The target is a bacterial plasmid stabilization protein, possibly only one domain of it, and the binder is a 90-residue minibinder.

Target sequence: MLSLDLTKDACKFWRSLDSKQYKQISNKILSLLEDPAPSDLKALQGNDQNFFRVDVGEFRIIYRIEASTLKLALIGRRNDDTVYKQFKRKY

Starting binder sequence: NFVMGHLLINQLRERFELSKKGFDDEEYKKRGEKLEKALDAAKKYYDERKDKKEVSEEEEQEFYKLLYEALKALLDFDARVDELIAKANQ

Predicted structure:
Amino acid sequence: MLSLDLTKDACKFWRSLDSKQYKQISNKILSLLEDPAPSDLKALQGNDQNFFRVDVGEFRIIYRIEASTLKLALIGRRNDDTVYKQFKRKY
Amino acid sequence: NFVMGHLLINQLRERFELSKKGFDDEEYKKRGEKLEKALDAAKKYYDERKDKKEVSEEEEQEFYKLLYEALKALLDFDARVDELIAKANQ
Repeated sequence: MLSLDLTKDACKFWRSLDSKQYKQISNKILSLLEDPAPSDLKALQGNDQNFFRVDVGEFRIIYRIEASTLKLALIGRRNDDTVYKQFKRKY
Repeated sequence: NFVMGHLLINQLRERFELSKKGFDDEEYKKRGEKLEKALDAAKKYYDERKDKKEVSEEEEQEFYKLLYEALKALLDFDARVDELIAKANQ
């Protein structure tokens, strides 16, 4: 089971969700801490920092694993190009 | 990092307060007490170390474990609340 570390942006997006969406994202985060390489993970192309993505409903979680820590970089809507633009600016 | 974990504690506590319904149910009360203790433990751990220039890797890992336990306890509490609401609507 991994430890959770998250960015300020990920925390803000998570906090902004309604009750149903908050539970949905929270359950997915918990499952990733228990199994960080689920069958639906995808590696992000063109990135040399080994980031992964998973989708949960209409949302996407971008994270990486460093030692025993899941580093949750971003949470966003999966069909919103601004999430990928924000990610690319930082990483 | 350690500061972001403090923000998560605050966020989890906000969600706990929003989820409280005042049910007279033994499992509801048990899960609510467990969640409150988990949040209090995480906050105490943070408060005791918040003024340090650096925390050790071991201290960060322990804090993240406390946050995991609080998150799990919140989801367990919310699940019981949902069960009781569904039962009341039958």

The site on the target is a greasy patch with a charged rim. Leu4 and Leu6 come from strands, while Trp14, Leu30 and Leu33 come from helices. Lys8, Arg15 and Lys23 bring positive charge, and Tyr22 offers both a ring and a hydroxyl. The binder covers this patch with its first and third helices. Nothing here was measured in a laboratory: the structures are computed, and each effect is called from how a structure prediction model rates the interface. The starting design is the first running best, and each mutant is compared with the running best of its moment.

Problem: In the binder's first helix, Arg15 hydrogen-bonds through its side chain to the backbone of target Arg15 and Leu17, and lies against target Tyr22. The mutation is R15Y. Say what it is predicted to do to the interaction with the target.

Solution: It loosens the interaction severely, by prediction, and the running best stays. The model finds no trustworthy placement for the mutant, so no new contacts can be read. Tyrosine has fewer hydrogen-bonding groups than arginine, which may leave the target's backbone poorly served.

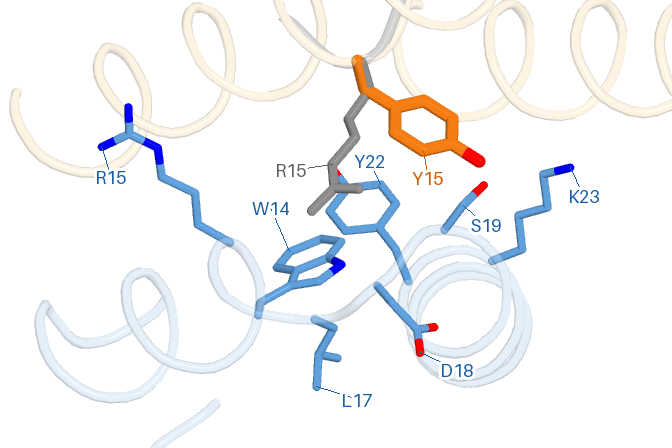
Close-up of R15Y laid onto the earlier design's pose, old side chain gray, new one orange, and target residues Trp14, Arg15, Leu17, Asp18, Ser19, Tyr22 and Lys23 blue. Dashes in these pictures mark polar contacts in a single prediction; some don't hold up in repeat predictions, and the text doesn't count them.

Problem: The mutant is N1V/K72E. Binder Asn1, in the leading loop, makes a backbone hydrogen bond to target Asp5; Lys72, in the third helix, rests on target Leu30. Assess whether the variant is likely to gain or lose affinity for the target.

Solution: Likely to lose affinity, and by a wide margin in the prediction; the running best is kept. The interface is not modelled reliably enough to read. A negative charge beside greasy Leu30 may be unwelcome, but the two mutations cannot be separated.

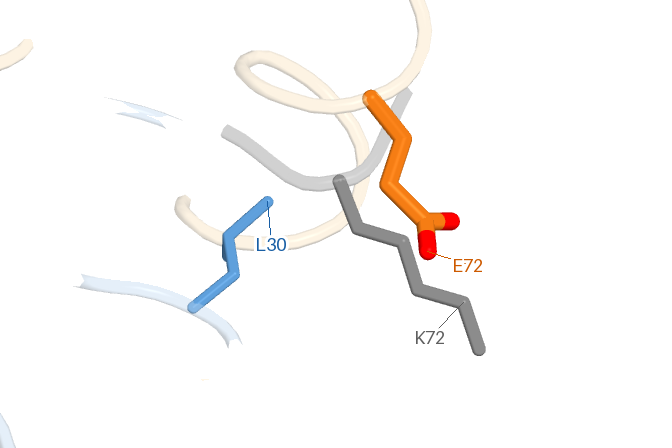
Close-up of the K72E mutation, with target residue Leu30 drawn.

Problem: The mutant is Q11I/Q61E. Binder Gln11, in the first helix, touches target Arg15 and Tyr22 and hydrogen-bonds to Tyr22. Gln61, in the third, hydrogen-bonds to target Ser68. Is the variant predicted to bind the target worse?

Solution: Yes, plainly worse, so the running best stands. Ile11 now touches target Cys11 and Arg15, while Glu61 keeps the hydrogen bond to Ser68. Isoleucine cannot hydrogen-bond through its side chain, so the lost link to Tyr22 may contribute, though the pair was tested only together.

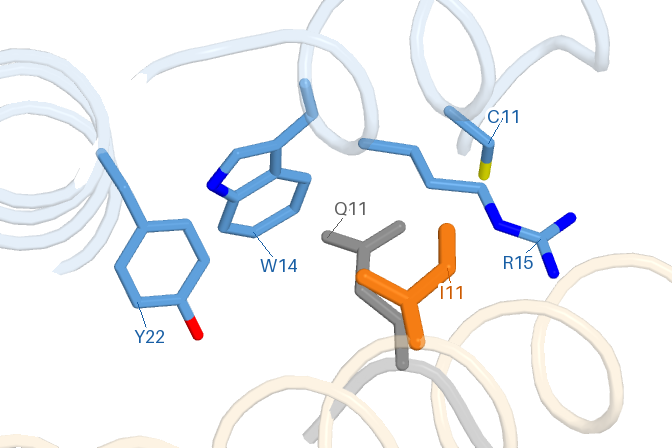
Close-up of the Q11I mutation, with target residues Cys11, Trp14, Arg15 and Tyr22 drawn.

Problem: Binder Leu75, in the third helix, nestles against target Ser26, Asn27 and Leu30. The mutation is L75F. After it, is the binder predicted to bind the target more or less avidly?

Solution: Far less avidly, it seems from the model, and Leu75 stays. No dependable pose emerges, so the new contacts are unknown. Phenylalanine is still greasy but bulkier, which suggests that size matters here.

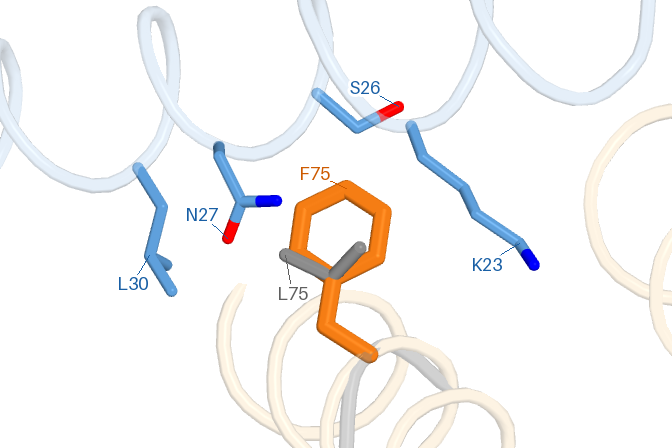
Close-up of L75F laid onto the earlier design's pose, with target residues Lys23, Ser26, Asn27 and Leu30 drawn.

Problem: The same leucine, with the same neighbors, now takes a charge: L75E. Is predicted binding to the target enhanced by the variant?

Solution: No, strongly diminished, and the running best is unchanged. Again the model commits to no clear interface. Glutamate is charged, so burying it against Leu30 probably costs more than it returns, even with target Lys23 not far away.

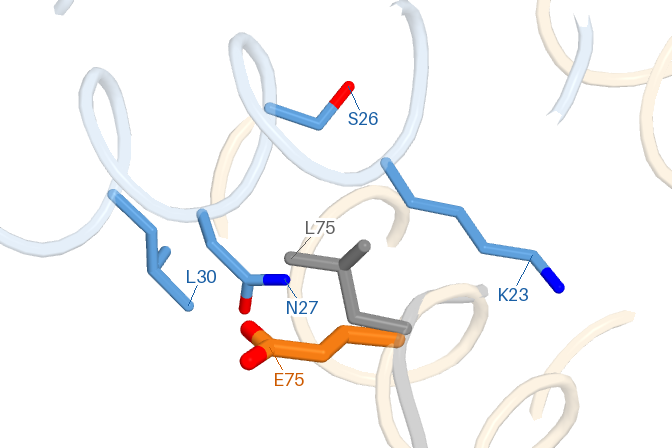
Close-up of L75E laid onto the earlier design's pose, with target residues Lys23, Ser26, Asn27 and Leu30 drawn.

Problem: The mutant is K72R/L75Q. Binder Lys72 lies on target Leu30, and Leu75 on Ser26, Asn27 and Leu30. Is the variant a predicted stronger or weaker binder than the running best?

Solution: Much weaker, according to the model, so neither mutation is carried forward. The contacts cannot be read with confidence. Glutamine is polar where leucine was greasy, a plausible cause, but K72R came along and its share is unknown.

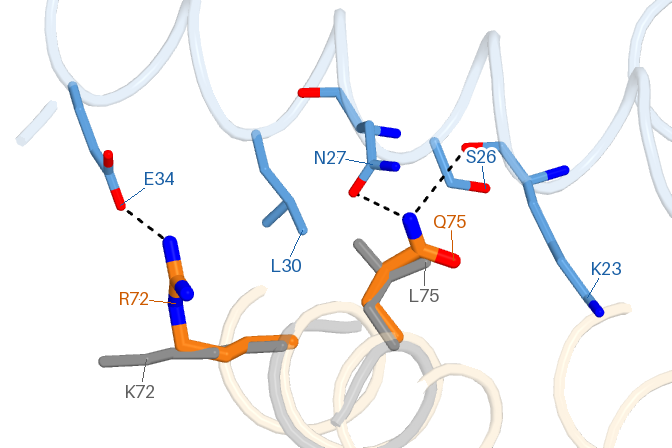
Close-up of the L75Q and K72R mutations, with target residues Lys23, Ser26, Asn27, Leu30 and Glu34 drawn.

Problem: Binder Lys72 is now changed alone, to a short greasy residue: K72V. The lysine's one contact is target Leu30. Say what the mutation is predicted to do to the interaction with the target.

Solution: It loosens the predicted interaction, plainly though not drastically, and Lys72 is retained. Val72 still touches Leu30, so the contact list does not explain the loss. One possibility is that the shorter side chain covers less of the leucine.

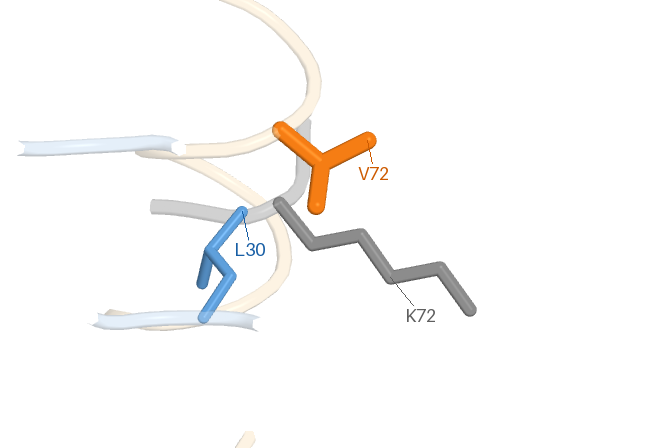
Close-up of the K72V mutation, with target residue Leu30 drawn.

Problem: The mutant is E14D/Q61R. Binder Glu14, in the first helix, forms a salt bridge with target Arg15; Gln61, in the third, hydrogen-bonds to target Ser68. Assess whether the variant is likely to gain or lose affinity.

Solution: Likely neither; predicted affinity about holds, and the running best is kept without these mutations. Asp14 makes no lasting contact with the target, and Arg61 has only a marginal one with Ser3. Both original links lie at polar spots and may add little, though one change could be masking the other.

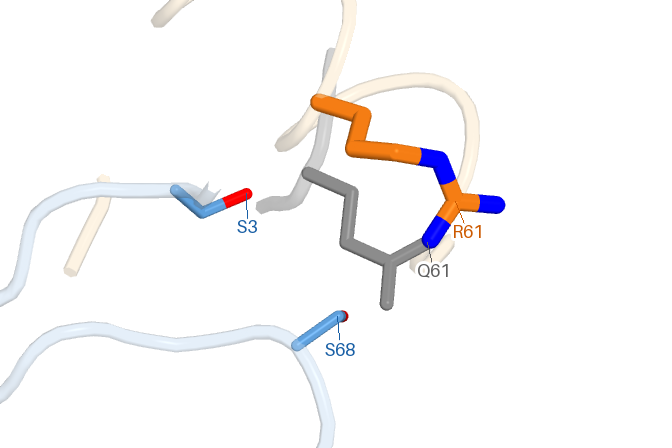
Close-up of the Q61R mutation, with target residues Ser3 and Ser68 drawn.

Problem: The mutant is M4A/R15I, both in the first helix. Binder Met4 sits against target Lys8; Arg15 hydrogen-bonds to the backbone of target Arg15 and Leu17 and touches Tyr22. Is the variant predicted to bind the target worse?

Solution: Yes, far worse, and both original residues stay. The modelled pose is too uncertain to interpret. Isoleucine's side chain cannot hydrogen-bond and alanine is much smaller than methionine; either loss could matter, and this mutant does not say which.

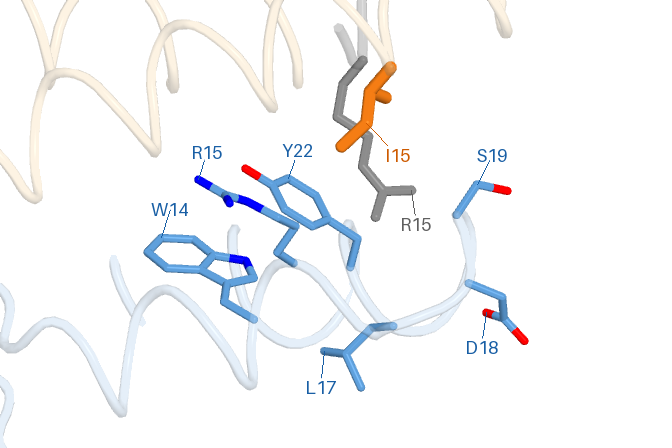
Close-up of the R15I mutation, with target residues Trp14, Arg15, Leu17, Asp18, Ser19 and Tyr22 drawn.

Problem: The mutant is Y68I/D82L, both in the third helix. Binder Tyr68 touches target Met1 and Leu30 and hydrogen-bonds to Glu34; Asp82 forms a salt bridge with target Lys23. After these mutations, is the binder predicted to bind more or less avidly?

Solution: Much less avidly, it seems from the prediction, so the running best remains. No reliable contacts can be listed. Leucine cannot pair with the charge on Lys23, which may be part of the trouble, but Y68I changes at the same time.

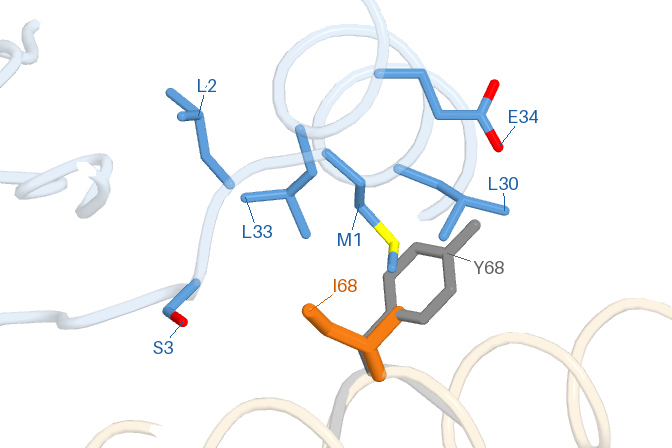
Close-up of Y68I laid onto the earlier design's pose, with target residues Met1, Leu2, Ser3, Leu30, Leu33 and Glu34 drawn.

Problem: The mutant is L8I/Q11Y, in the first helix. Binder Leu8 lies against target Trp14; Gln11 touches target Arg15 and Tyr22, with a hydrogen bond to Tyr22. Is predicted binding to the target enhanced by the variant?

Solution: No, heavily diminished, and neither mutation is kept. The model offers no interface firm enough to describe. Tyrosine is much larger than glutamine and may crowd the site, but L8I could equally be at fault.

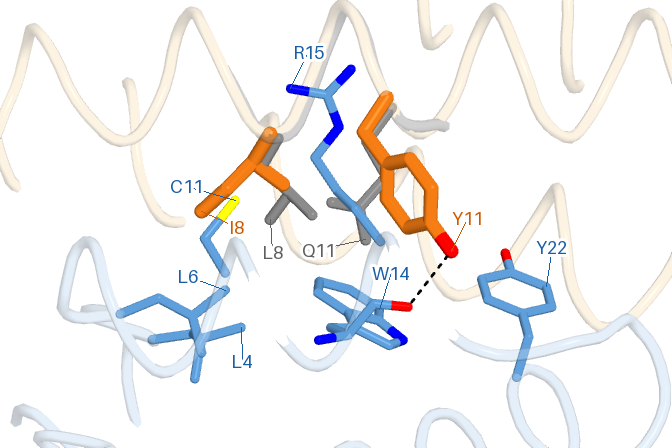
Close-up of the Q11Y and L8I mutations, with target residues Leu4, Leu6, Cys11, Trp14, Arg15 and Tyr22 drawn.

Problem: Binder Tyr68 is now changed alone: Y68R. The tyrosine touches target Met1 and Leu30 and hydrogen-bonds to Glu34. Is the variant a predicted stronger or weaker binder than the running best?

Solution: Stronger, by prediction, and Y68R is carried forward in the new running best. Arg68 hydrogen-bonds to the backbone of target Met1 and Leu2 and lies against Met1 and Leu33. Arginine's long, polar side chain probably lets it combine both kinds of contact.

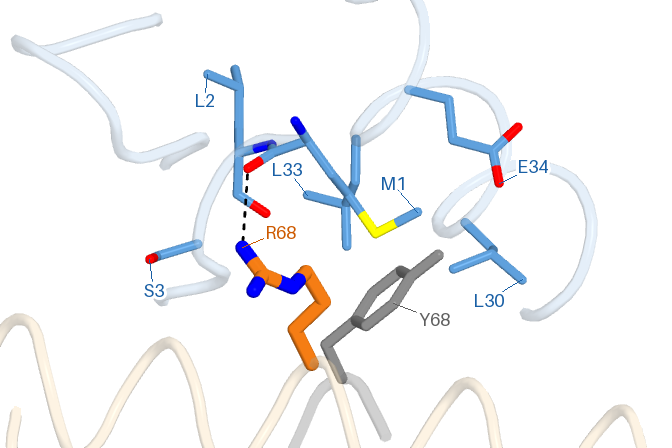
Close-up of the Y68R mutation, with target residues Met1, Leu2, Ser3, Leu30, Leu33 and Glu34 drawn.

Problem: The mutant is R68V/D76E. Binder Arg68 holds the backbone of target Met1 and Leu2 and touches Met1 and Leu33; Asp76, also in the third helix, has no steady contact. Say what the mutant is predicted to do to the interaction with the target.

Solution: It tightens the predicted interaction, and both mutations are carried forward. Val68 keeps only Leu33, and Glu76 still touches nothing steadily. Binder Tyr64 now reaches target Leu6. A small greasy residue may suit the leucines here, although the hydrogen bonds are gone and D76E's share is untested.

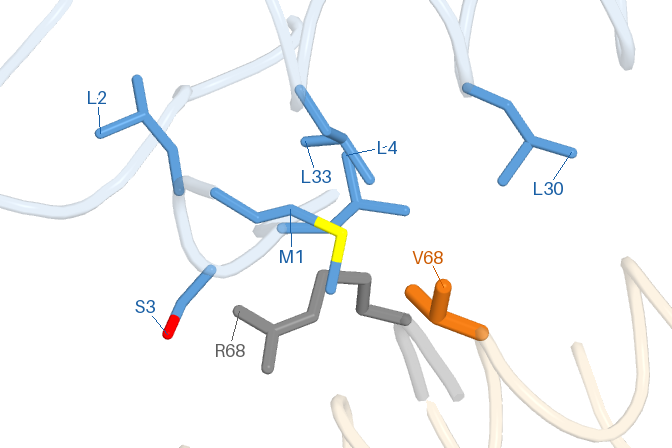
Close-up of the R68V mutation, with target residues Met1, Leu2, Ser3, Leu4, Leu30 and Leu33 drawn.

Problem: Binder Leu71, in the middle of the third helix, rests on target Trp14 and Leu30. The mutation is L71F. Assess whether the variant is likely to gain or lose affinity for the target.

Solution: Likely to lose affinity, and heavily, in the model's view; Leu71 stays. Yet Phe71 touches more of the target: Trp14, Ser26, Ile29, Leu30 and Leu33. The contacts therefore do not explain the drop. Perhaps the bulkier ring strains its surroundings.

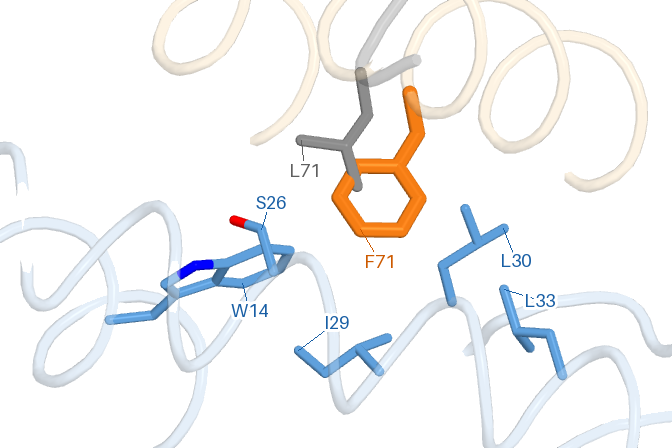
Close-up of the L71F mutation, with target residues Trp14, Ser26, Ile29, Leu30 and Leu33 drawn.

Problem: Binder Asp82, near the end of the third helix, forms a salt bridge with target Lys23. The mutation D82G removes the side chain. Is the variant predicted to bind the target worse?

Solution: Yes, far worse, so Asp82 remains. The pose is not settled enough to show what replaces the salt bridge. Glycine has no charge to offer Lys23, and it also tends to loosen helices; either could contribute.

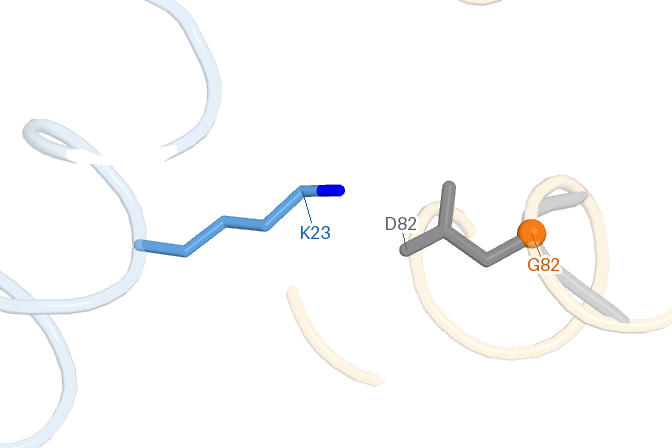
Close-up of D82G laid onto the earlier design's pose, with target residue Lys23 drawn.

Problem: Binder Leu67, in the third helix, has no steady contact with the target. The mutation is L67F. After it, is the binder predicted to bind the target more or less avidly?

Solution: More avidly, it seems from the prediction, and L67F joins the running best. Phe67 now lies against target Leu4 and Trp14. Its larger aromatic side chain probably fills space that leucine left open, and this appears to outweigh lost contacts elsewhere, including the hydrogen bond from Gln11 to Tyr22.

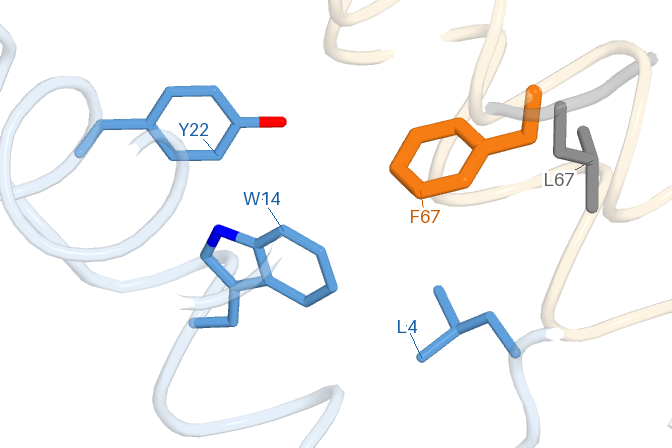
Close-up of the L67F mutation, with target residues Leu4, Trp14 and Tyr22 drawn.

This last mutant is the overall best. It differs from the start by L67F, Y68V and D76E, and is predicted to be far better than it.

Final binder sequence: NFVMGHLLINQLRERFELSKKGFDDEEYKKRGEKLEKALDAAKKYYDERKDKKEVSEEEEQEFYKLFVEALKALLEFDARVDELIAKANQ

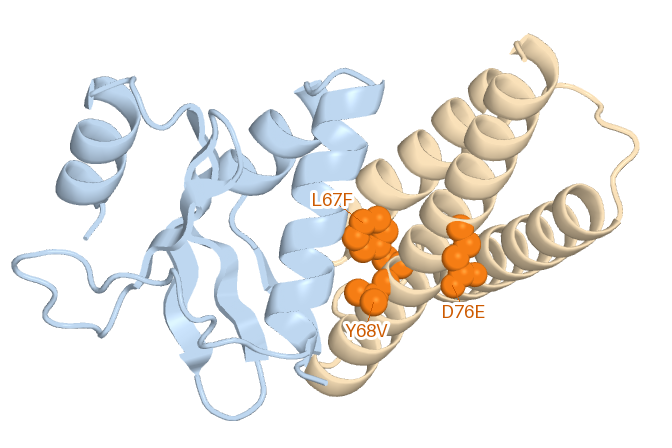
The whole final complex, with the target pale blue, the binder pale orange, and the side chains that differ from the start shown as orange spheres.

What does this target want from a binder? The predictions favor a greasy stripe along the third helix: Phe67 on target Leu4 and Trp14, Val68 on Leu4 and Leu33, Leu71 on Trp14 and Leu30, and Leu75 beside Ser26 and Asn27. Size matters at each place. Phenylalanine helps at 67 but hurts at 71 and 75, and glutamate at 75 fares badly too. At 68, arginine improves on tyrosine, and valine, arriving with D76E, does better still.

Around the stripe, the predictions favor keeping Asp82 for Lys23, Arg15 for the target's backbone and Tyr22, and Lys72 over Leu30, where valine is poorer. Gln11 also looks worth keeping, though its replacements were only tried alongside other changes. The links from Glu14 and Gln61 seem more expendable, with the same caution. Above all, avoid judging a mutation by its number of contacts: L71F gains several and is still predicted to bind far worse.